Editing a minibinder against a phage head-tail connector protein

The target is a phage gp6-like head-tail connector protein from Eubacteriales, or possibly one domain of it. Its site is formed by helices and neighbouring loops, and the binder is a 66-residue protein with two helices.

Target sequence: MLTADYKFYTETYHGKMEQAEFDRMAVLSSAYLDELTMGRTSGTLTADVEERAKLAFCAVADAYLLNEQGGGIASETNDGVSVTYVAGISNSKTEGRRLYEAAALFLGPTGLLYRGVR

Starting binder: SRKELLIVMIRMSIDFINDLLEEIIELLESGGSAEDMAEIAEKEEQIAYQMEVIAYLIKKLEKENQ

Modelled complex:
């Protein structure tokens, strides 16, 4: 199962979660990537693809924390109402879309999001 | 629980598909230019991917019930 440790999260990804938060979100992020890639992250990965998958892991962990906090959006006047109203299209994002887009930022060129389970 | 996690993931994929479908409708209503049709094709491809993820998750749920 692909994971990234806290050192990678802080030093390479430059994430801002504290250790305890990261440890909680890491469980969810590992499961999400395994399911999103239909198990491909458990296969043989080149070093470049593996590094990209670890970056995706970190970005998904951040997105999970954001989702848990109610997106923080509800706490801001513009985001709580404007996101719902303006976000018919691209400015509002569901929880699942936030997770996918975080992962795809790094996995898009890797082939891990290709259709067809092998 | 693992079953609950898989169901949550399916719901997230469904919500994403709904967003993509709404965006396709808006592109069609705005006139359907060649650029709009290219964007629609990309969103259709993404929808197809999310459907495959859902099918994969359903198969995992069937194994959990065995």
């Amino acid at each position: 199962m692909l994971t990234a440790d806290y050192k990678f999260y802080t030093e390479t990804y430059h994430g801002k979660m504290e250790q305890a938060e990261f440890d909680r979100m890491a469980v969810l992020s590992s499961a999400y990537l395994d399911e999103l890639t239909m198990g491909r992250t458990s296969g043989t990965l080149t070093a470049d693809v593996e590094e990209r998958a670890k970056l995706a892991f970190c970005a998904v962990a951040d997105a999970y924390l954001l989702n848990e906090q109610g997106g923080g959006i509800a706490s801001e006047t513009n985001d709580g109402v404007s996101v719902t109203y303006v976000a018919g299209i691209s400015n509002s994002k569901t929880e699942g879309r936030r997770l996918y887009e975080a992962a795809a930022l790094f996995l898009g060129p890797t082939g891990l999001l290709y259709r067809g389970v092998r | 629980s693992r079953k609950e996690l898989l169901i949550v993931m399916i719901r997230m994929s469904i919500d994403f598909i709904n967003d993509l479908l709404e965006e396709i409708i808006e592109l069609l209503e705005s006139g359907g230019s060649a650029e709009d049709m290219a964007e629609i094709a990309e969103k259709e491809e993404q929808i197809a991917y999310q459907m495959e993820v859902i099918a994969y998750l359903i198969k995992k749920l069937e194994k959990e019930n065995q």

On the target, one stretch of the site runs from Ala31 to Gly39 and mixes acidic and hydrophobic side chains. Another runs from Ser92 to Tyr100 and includes the positively charged Arg97, while a loop supplies Leu113 to Gly116. All structures and binding effects here are computed predictions, not measurements. Each variant is made from the best binder so far, called the parent, and compared with it.

The first edit, L57M, replaces a leucine in helix 2 that rests against the target's Glu35. The result is a large predicted gain, and the variant becomes the parent. Met57 keeps that contact, while the binder's Glu52 gains a salt bridge to Arg115, its Val53 packs against Leu36, and its Tyr56 hydrogen-bonds to the Gly39 backbone. Flexible, unbranched methionine may let the whole helix settle more favorably.

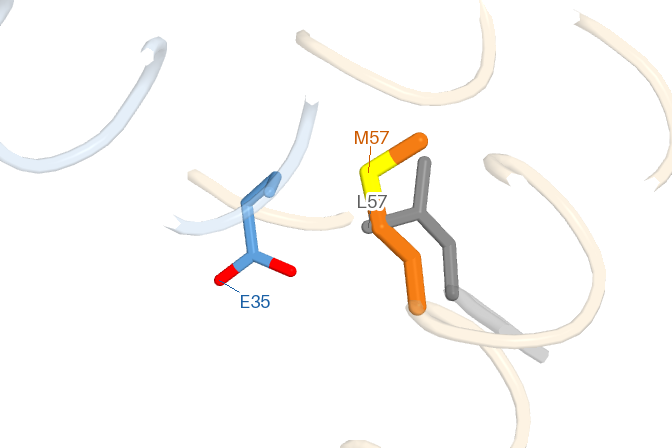
L57M beside the target's Glu35, with the old side chain gray, the new one orange and the target blue. Each close-up shows one of several predicted models, with close polar atoms joined by dashes; only those that persist from model to model count as bonds in the text.

D19E/E23D/V53H/K60P alters four positions. In the parent, Asp19 only grazes the target around Thr94 and Arg97, Glu23 pairs with Arg97, Val53 touches Leu36, and Lys60 forms salt bridges with Asp34 and Glu35. A large predicted loss follows. Glu19 and His53 make new hydrogen bonds and Asp23 keeps the pairing, but Pro60 loses both salt bridges. Proline also disrupts helices, making it a plausible culprit, though the edits cannot be separated here.

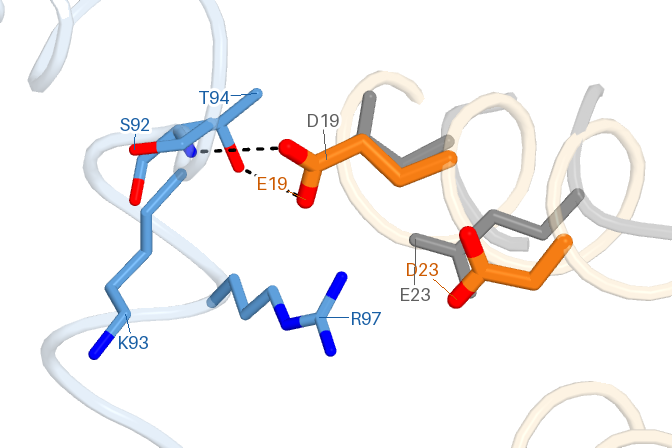
D19E and E23D with the target's Lys93, Thr94 and Arg97.

D19K/Q46E/Y49N/E52L changes the lightly engaged Asp19 and three residues of helix 2. Gln46 hydrogen-bonds to the target's Tyr100, Tyr49 lies against Met38 and Leu113 to Arg115, and Glu52 touches Met38 and Arg115. This is a large predicted loss, with no reliable placement of the binder. Removing an aromatic ring and a salt bridge together may undo the hold on the target's loops.

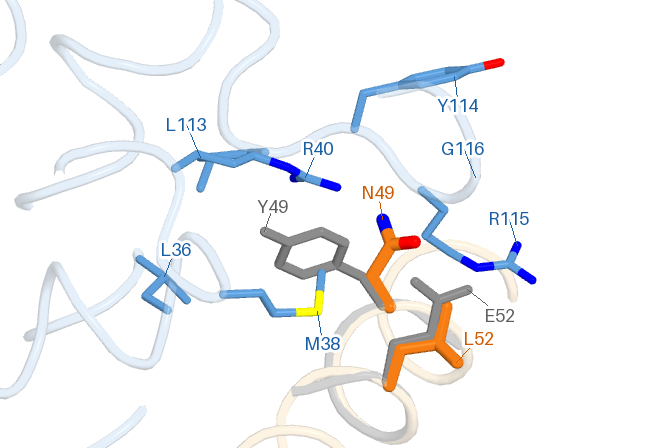
Y49N and E52L laid onto the parent's pose, near the target's Met38, Tyr114 and Arg115.

In A48E/Y49F/Q50H/K60E, the edits fall on Ala48, which touches the target's Arg115; Tyr49, which hydrogen-bonds to the Leu36 backbone; Gln50, which brushes Leu36 and Tyr100; and the salt-bridging Lys60. The predicted loss is large. Phe49 still packs but lacks the bonding hydroxyl, His50 meets the target's Tyr100, and Glu48 has no stable partner. Glu60 sits near the target's Glu35, so repulsion probably contributes.

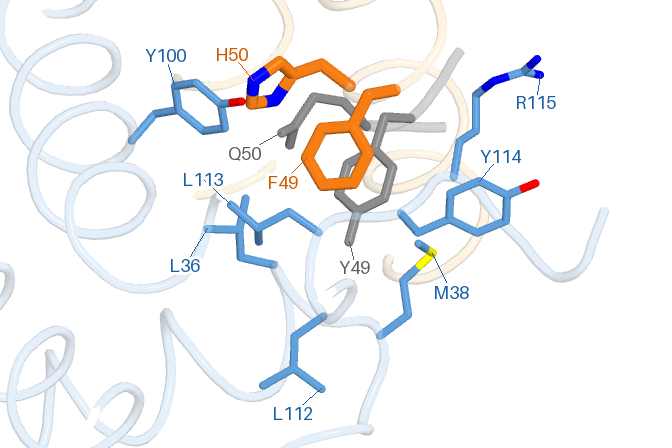
Y49F and Q50H among the target's Leu36, Tyr100, Tyr114 and Arg115.

M12E/M37R/K43L/M57I replaces Met12, which lies on the target's Glu95, Gly96 and Leu99, and Met57, on Glu35. The binder's Met37 has no lasting contact, and its Lys43 is near the like-charged Arg97. The variant shows a large predicted loss. Glu12 hydrogen-bonds to the target's Tyr64 and touches Leu99, Ile57 stays on Glu35, and the other two make no stable contact. Partly burying a charge at position 12 may cost more than the new bond returns.

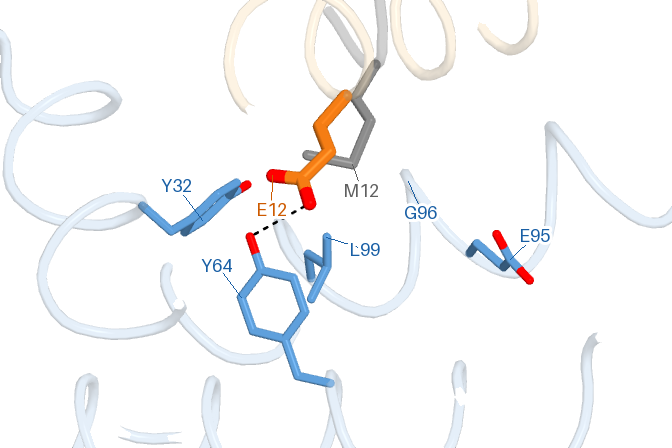
M12E with the target's Tyr64, Glu95, Gly96 and Leu99.

D19E alone lengthens the aspartate that skims the target's Ser92 to Thr94 and Arg97. It brings a predicted gain and is carried forward. Glu19 hydrogen-bonds to both the backbone and side chain of the target's Thr94 and forms a salt bridge with Arg97. One extra methylene apparently supplies the reach, a benefit hidden when this edit came with three others.

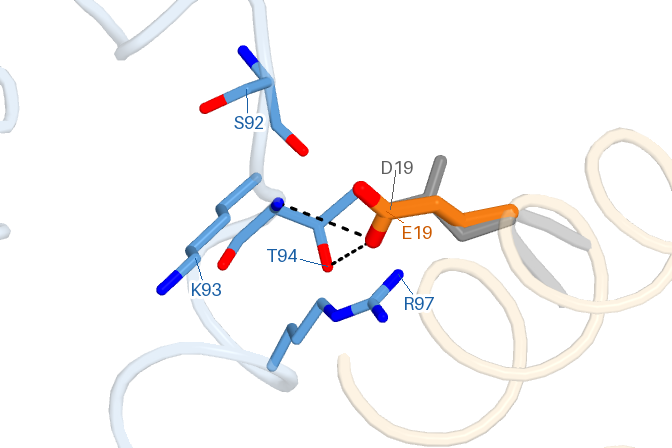
D19E beside the target's Ser92, Lys93, Thr94 and Arg97.

V8N puts an amide in place of a helix 1 valine with no regular target partner. Predicted binding is about the same, and the parent stays. Asn8 finds no partner either, although the binder's Gln46 loses contact with the target's Tyr100.

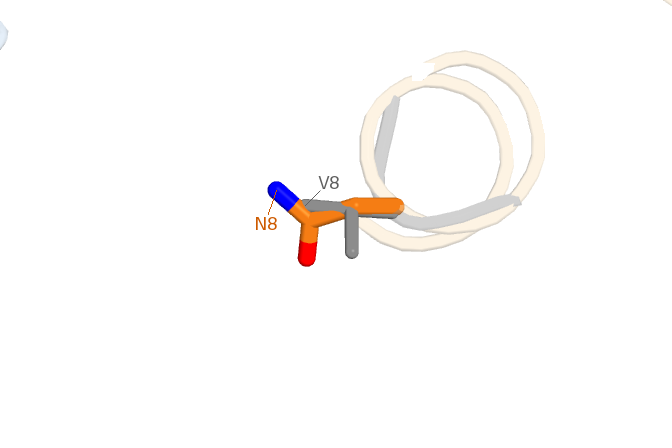
V8N, with no target residue close enough to draw.

E19D/Q46M/V53Y/K60E changes residues that engage the target's Thr94 and Arg97, its Tyr100, its Leu36, and its Asp34 and Glu35, respectively. The outcome is a large predicted loss. No dependable arrangement emerges, so shorter reach at position 19, crowding at 53 and charge reversal at 60 remain only possible causes.

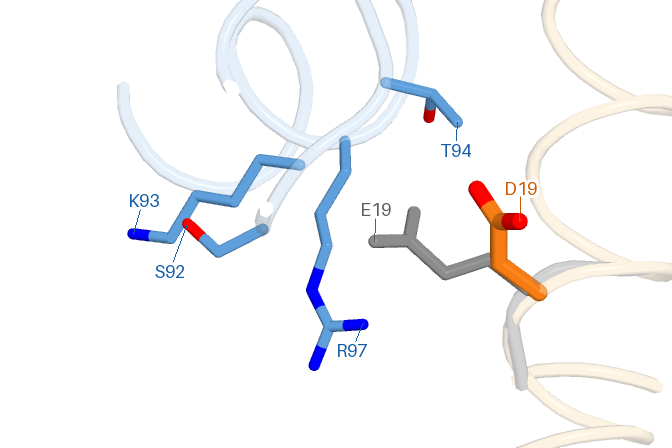
E19D laid onto the parent's pose, near the target's Thr94 and Arg97.

M12A trims the methionine lying on the target's Glu95, Gly96 and Leu99. It gives a predicted loss. Ala12 only grazes Gly96, which suggests that this surface needs a longer side chain to cover it.

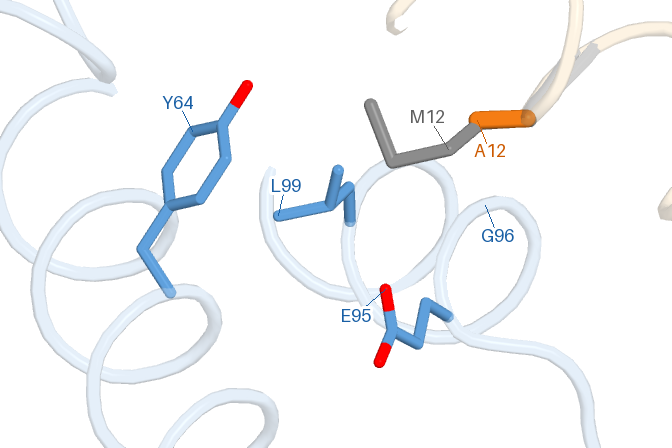
M12A facing the target's Glu95, Gly96 and Leu99.

E39Q neutralizes a helix 2 glutamate that has no stable contact with the target. The prediction is essentially unchanged. Gln39 is likewise unengaged, and the binder gives up contacts from Met9 to the target's Ala31 and from Gln46 to Tyr100 at no evident cost.

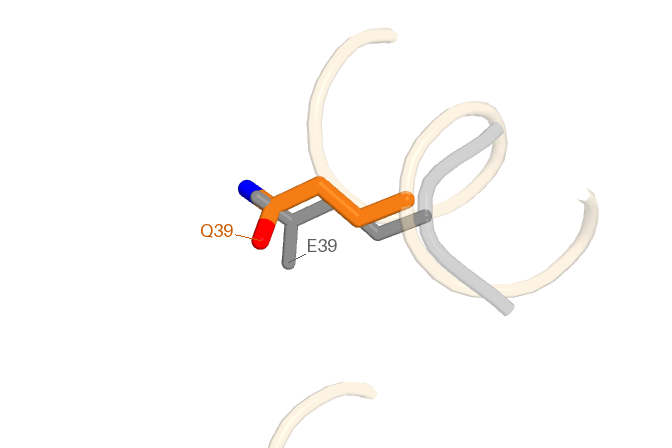
E39Q, with no target residue in drawing range.

E26Q/A38I/K43H/Q46N edits two residues without target partners, along with Lys43, near the target's Arg97, and Gln46, bonded to Tyr100. A predicted gain makes this the new parent. Gln26 and Ile38 remain unengaged, His43 and Asn46 merely brush their neighbours, and the binder's Tyr49 adds packing against Leu36 while its Glu19 loses packing against Arg97. Relief of repulsion at position 43 is a reasonable guess, but no single edit can take the credit.

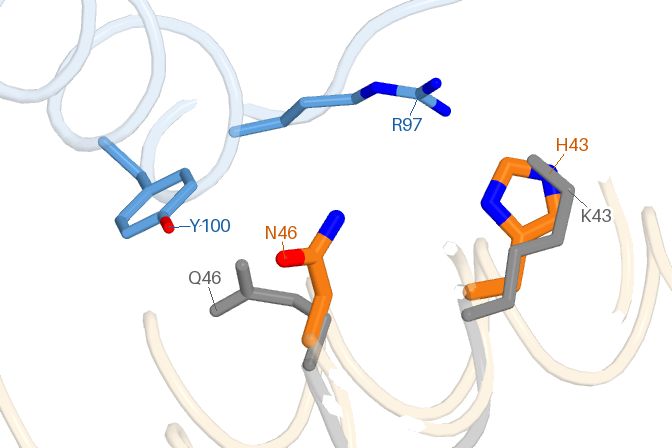
Q46N and K43H with the target's Arg97 and Tyr100.

I54V shortens a helix 2 isoleucine that does not engage the target. There is neither a predicted gain nor a loss. Val54 also stays out of contact, while the binder's Tyr56 loses its hydrogen bond to the target's Gly39.

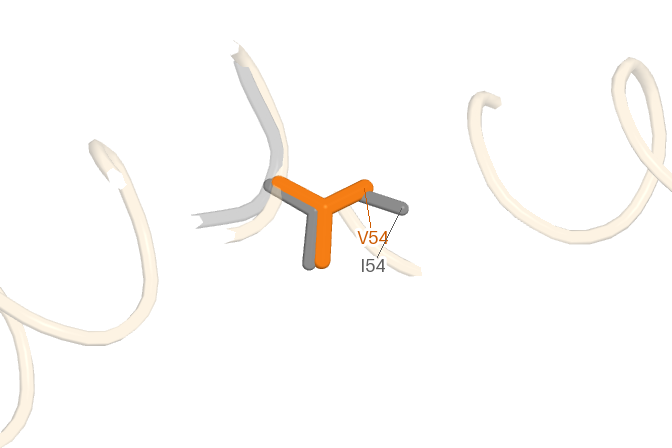
I54V, with no target residue near enough to show.

E62A removes an unpartnered charge near the binder's C-terminus. Predicted binding holds level. Ala62 makes no lasting target contact, and the bond to the target's Gly39 again disappears, suggesting that it matters little.

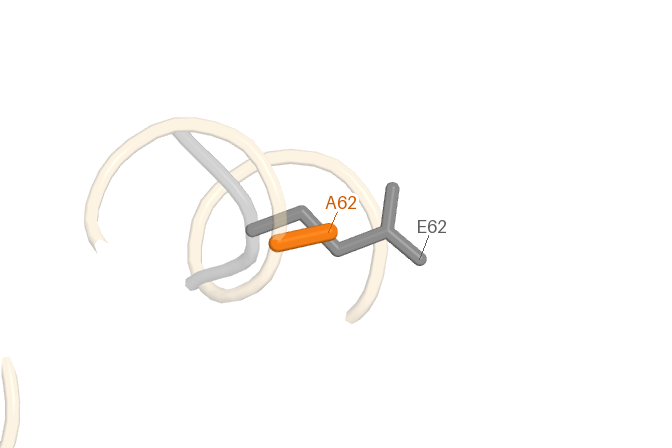
E62A, too far from the target for any of its residues to appear.

E19D/Y49I/E52Q/Y56V changes Glu19, bonded to the target's Thr94 and Arg97, and three residues that all touch its Met38. The predicted loss is large, and the binder can no longer be placed with confidence. Swapping two tyrosines for smaller, branched residues probably strips away packing, while Asp19 may again fall short.

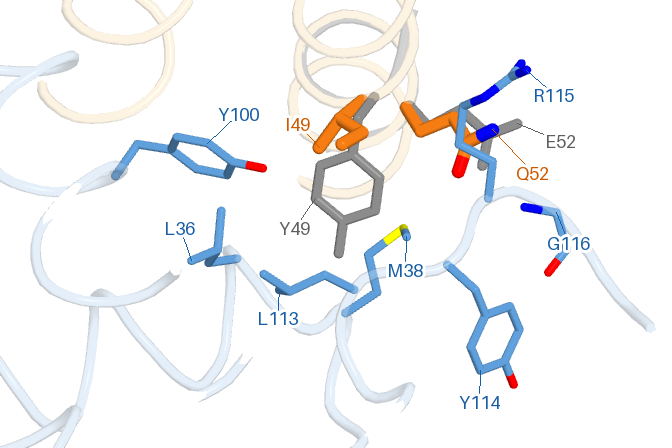
Y49I and E52Q laid onto the parent's pose, by the target's Leu36, Met38 and Arg115.

M12N/Q50Y/V53R/K60E replaces Met12, on the target's Gly96 and Leu99; Gln50 and Val53, beside Leu36; and Lys60, paired with Asp34 and Glu35. A large predicted loss results, leaving the complex uncertain. Polar groups at two hydrophobic contacts and an acid facing acids could each contribute.

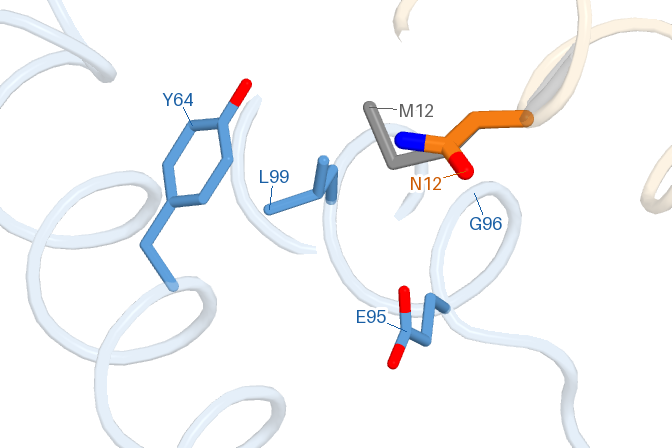
M12N laid onto the parent's pose, near the target's Gly96 and Leu99.

S30G removes the side chain of a helix 1 serine with no target partner. The prediction hardly moves. Gly30 remains uninvolved, while the binder's Glu19 regains packing against Arg97 and its Tyr56 drops the bond to Gly39.

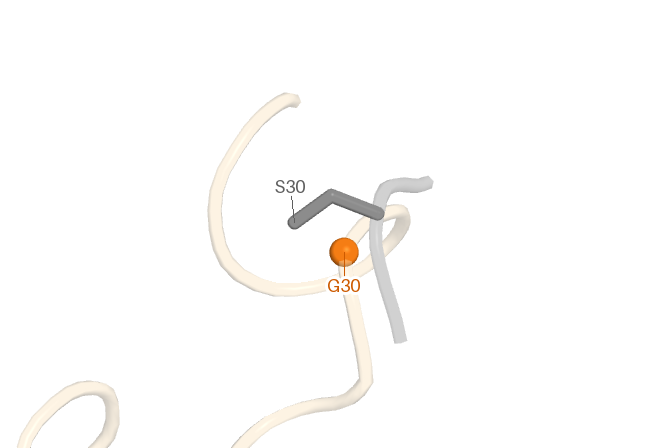
S30G, with no target residue close enough to include.

L6Y/M9H/H43Q/Q50Y alters Leu6, on the target's Glu35, and Met9, on Ala31, Tyr32 and Glu35. The binder's His43 only skims Arg97, as its Gln50 does Leu36 and Tyr100. This variant suffers a large predicted loss and has no trustworthy docked position. Rigid rings at positions 6 and 9 may fit poorly against the target's helix, but there are no contacts to confirm it.

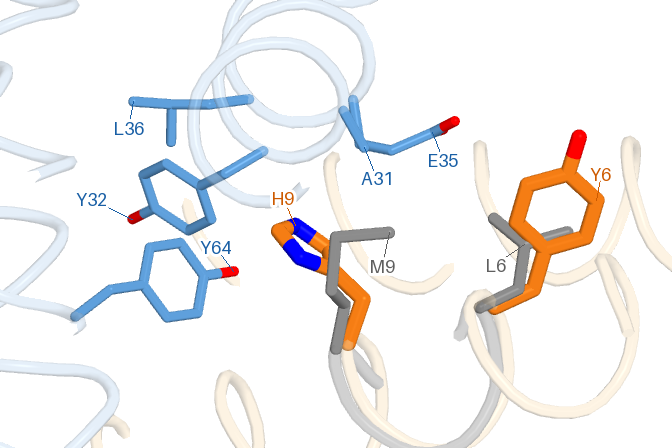
M9H and L6Y laid onto the parent's pose, against the target's Ala31, Tyr32 and Glu35.

R2H exchanges an arginine near the N-terminus that has no consistent target contact. Predicted binding stays much the same. His2 just brushes the target's Glu35, apparently too lightly to matter.

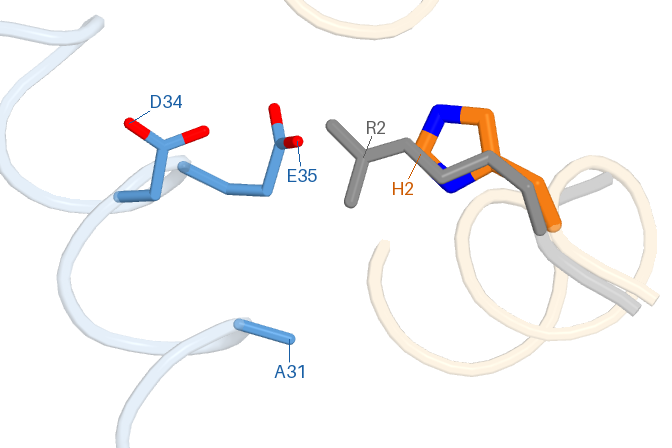
R2H with the target's Ala31, Asp34 and Glu35.

L6F enlarges the leucine resting on the target's Glu35. The result is a predicted loss. Phe6 keeps that contact, and the binder's Tyr56 loses its bond to Gly39. Neutral variants lose that bond too, so the contacts do not explain this outcome.

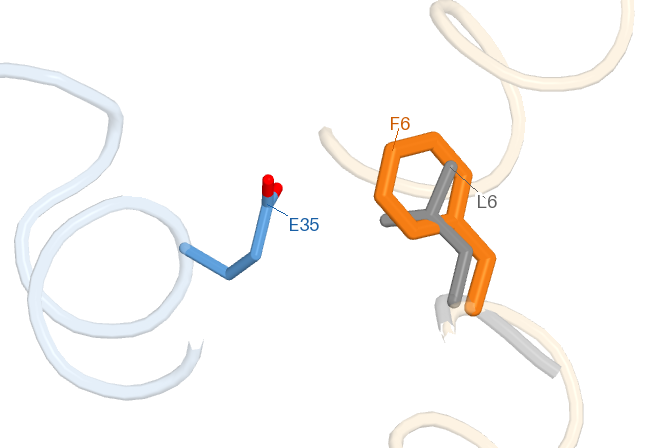
L6F beside the target's Glu35.

The best design carries D19E/E26Q/A38I/K43H/Q46N/L57M. It shows a large predicted gain over the start, with a confidently modelled interface.

Final binder: SRKELLIVMIRMSIDFINELLEEIIQLLESGGSAEDMIEIAEHEENIAYQMEVIAYMIKKLEKENQ

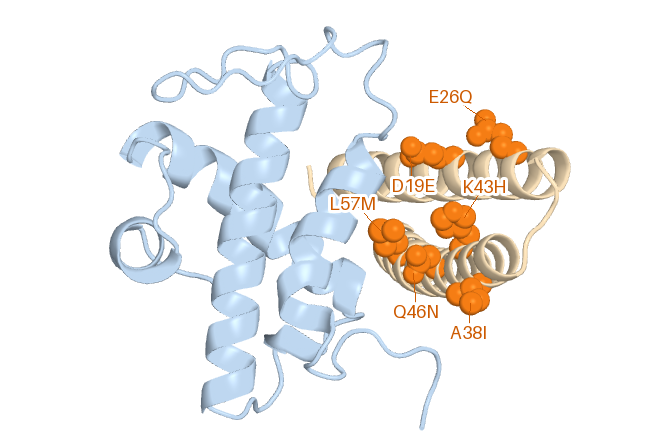
The final complex, with the target pale blue, the binder pale orange and side chains that differ from the start as orange spheres.

On the binder's helix 1, the predictions favor nonpolar side chains followed by acids. Leu6 and Met9 cover the target around Glu35, while Met12 and Phe16 cover the surface from Gly96 to Tyr100. Glu19 and Glu23 pair with the target's Arg97, and Glu19 also bonds to Thr94. Single edits support leucine over phenylalanine at 6, methionine over alanine at 12, and glutamate over aspartate at 19.

On helix 2, the favored design sets Ala48, Tyr49 and Glu52 against the target's Arg115, and Val53, Tyr56 and Met57 along its Glu35 to Gly39 stretch, with Lys60 answering the charges of Asp34 and Glu35. Of these, only the preference for methionine over leucine at 57 is isolated. Combined edits argue more tentatively against proline or an acid at 60, polar residues at 12, bulky ones at 53, losing the tyrosine at 49, and keeping lysine at 43 near the target's Arg97. Single edits away from the interface leave predicted binding about where it is.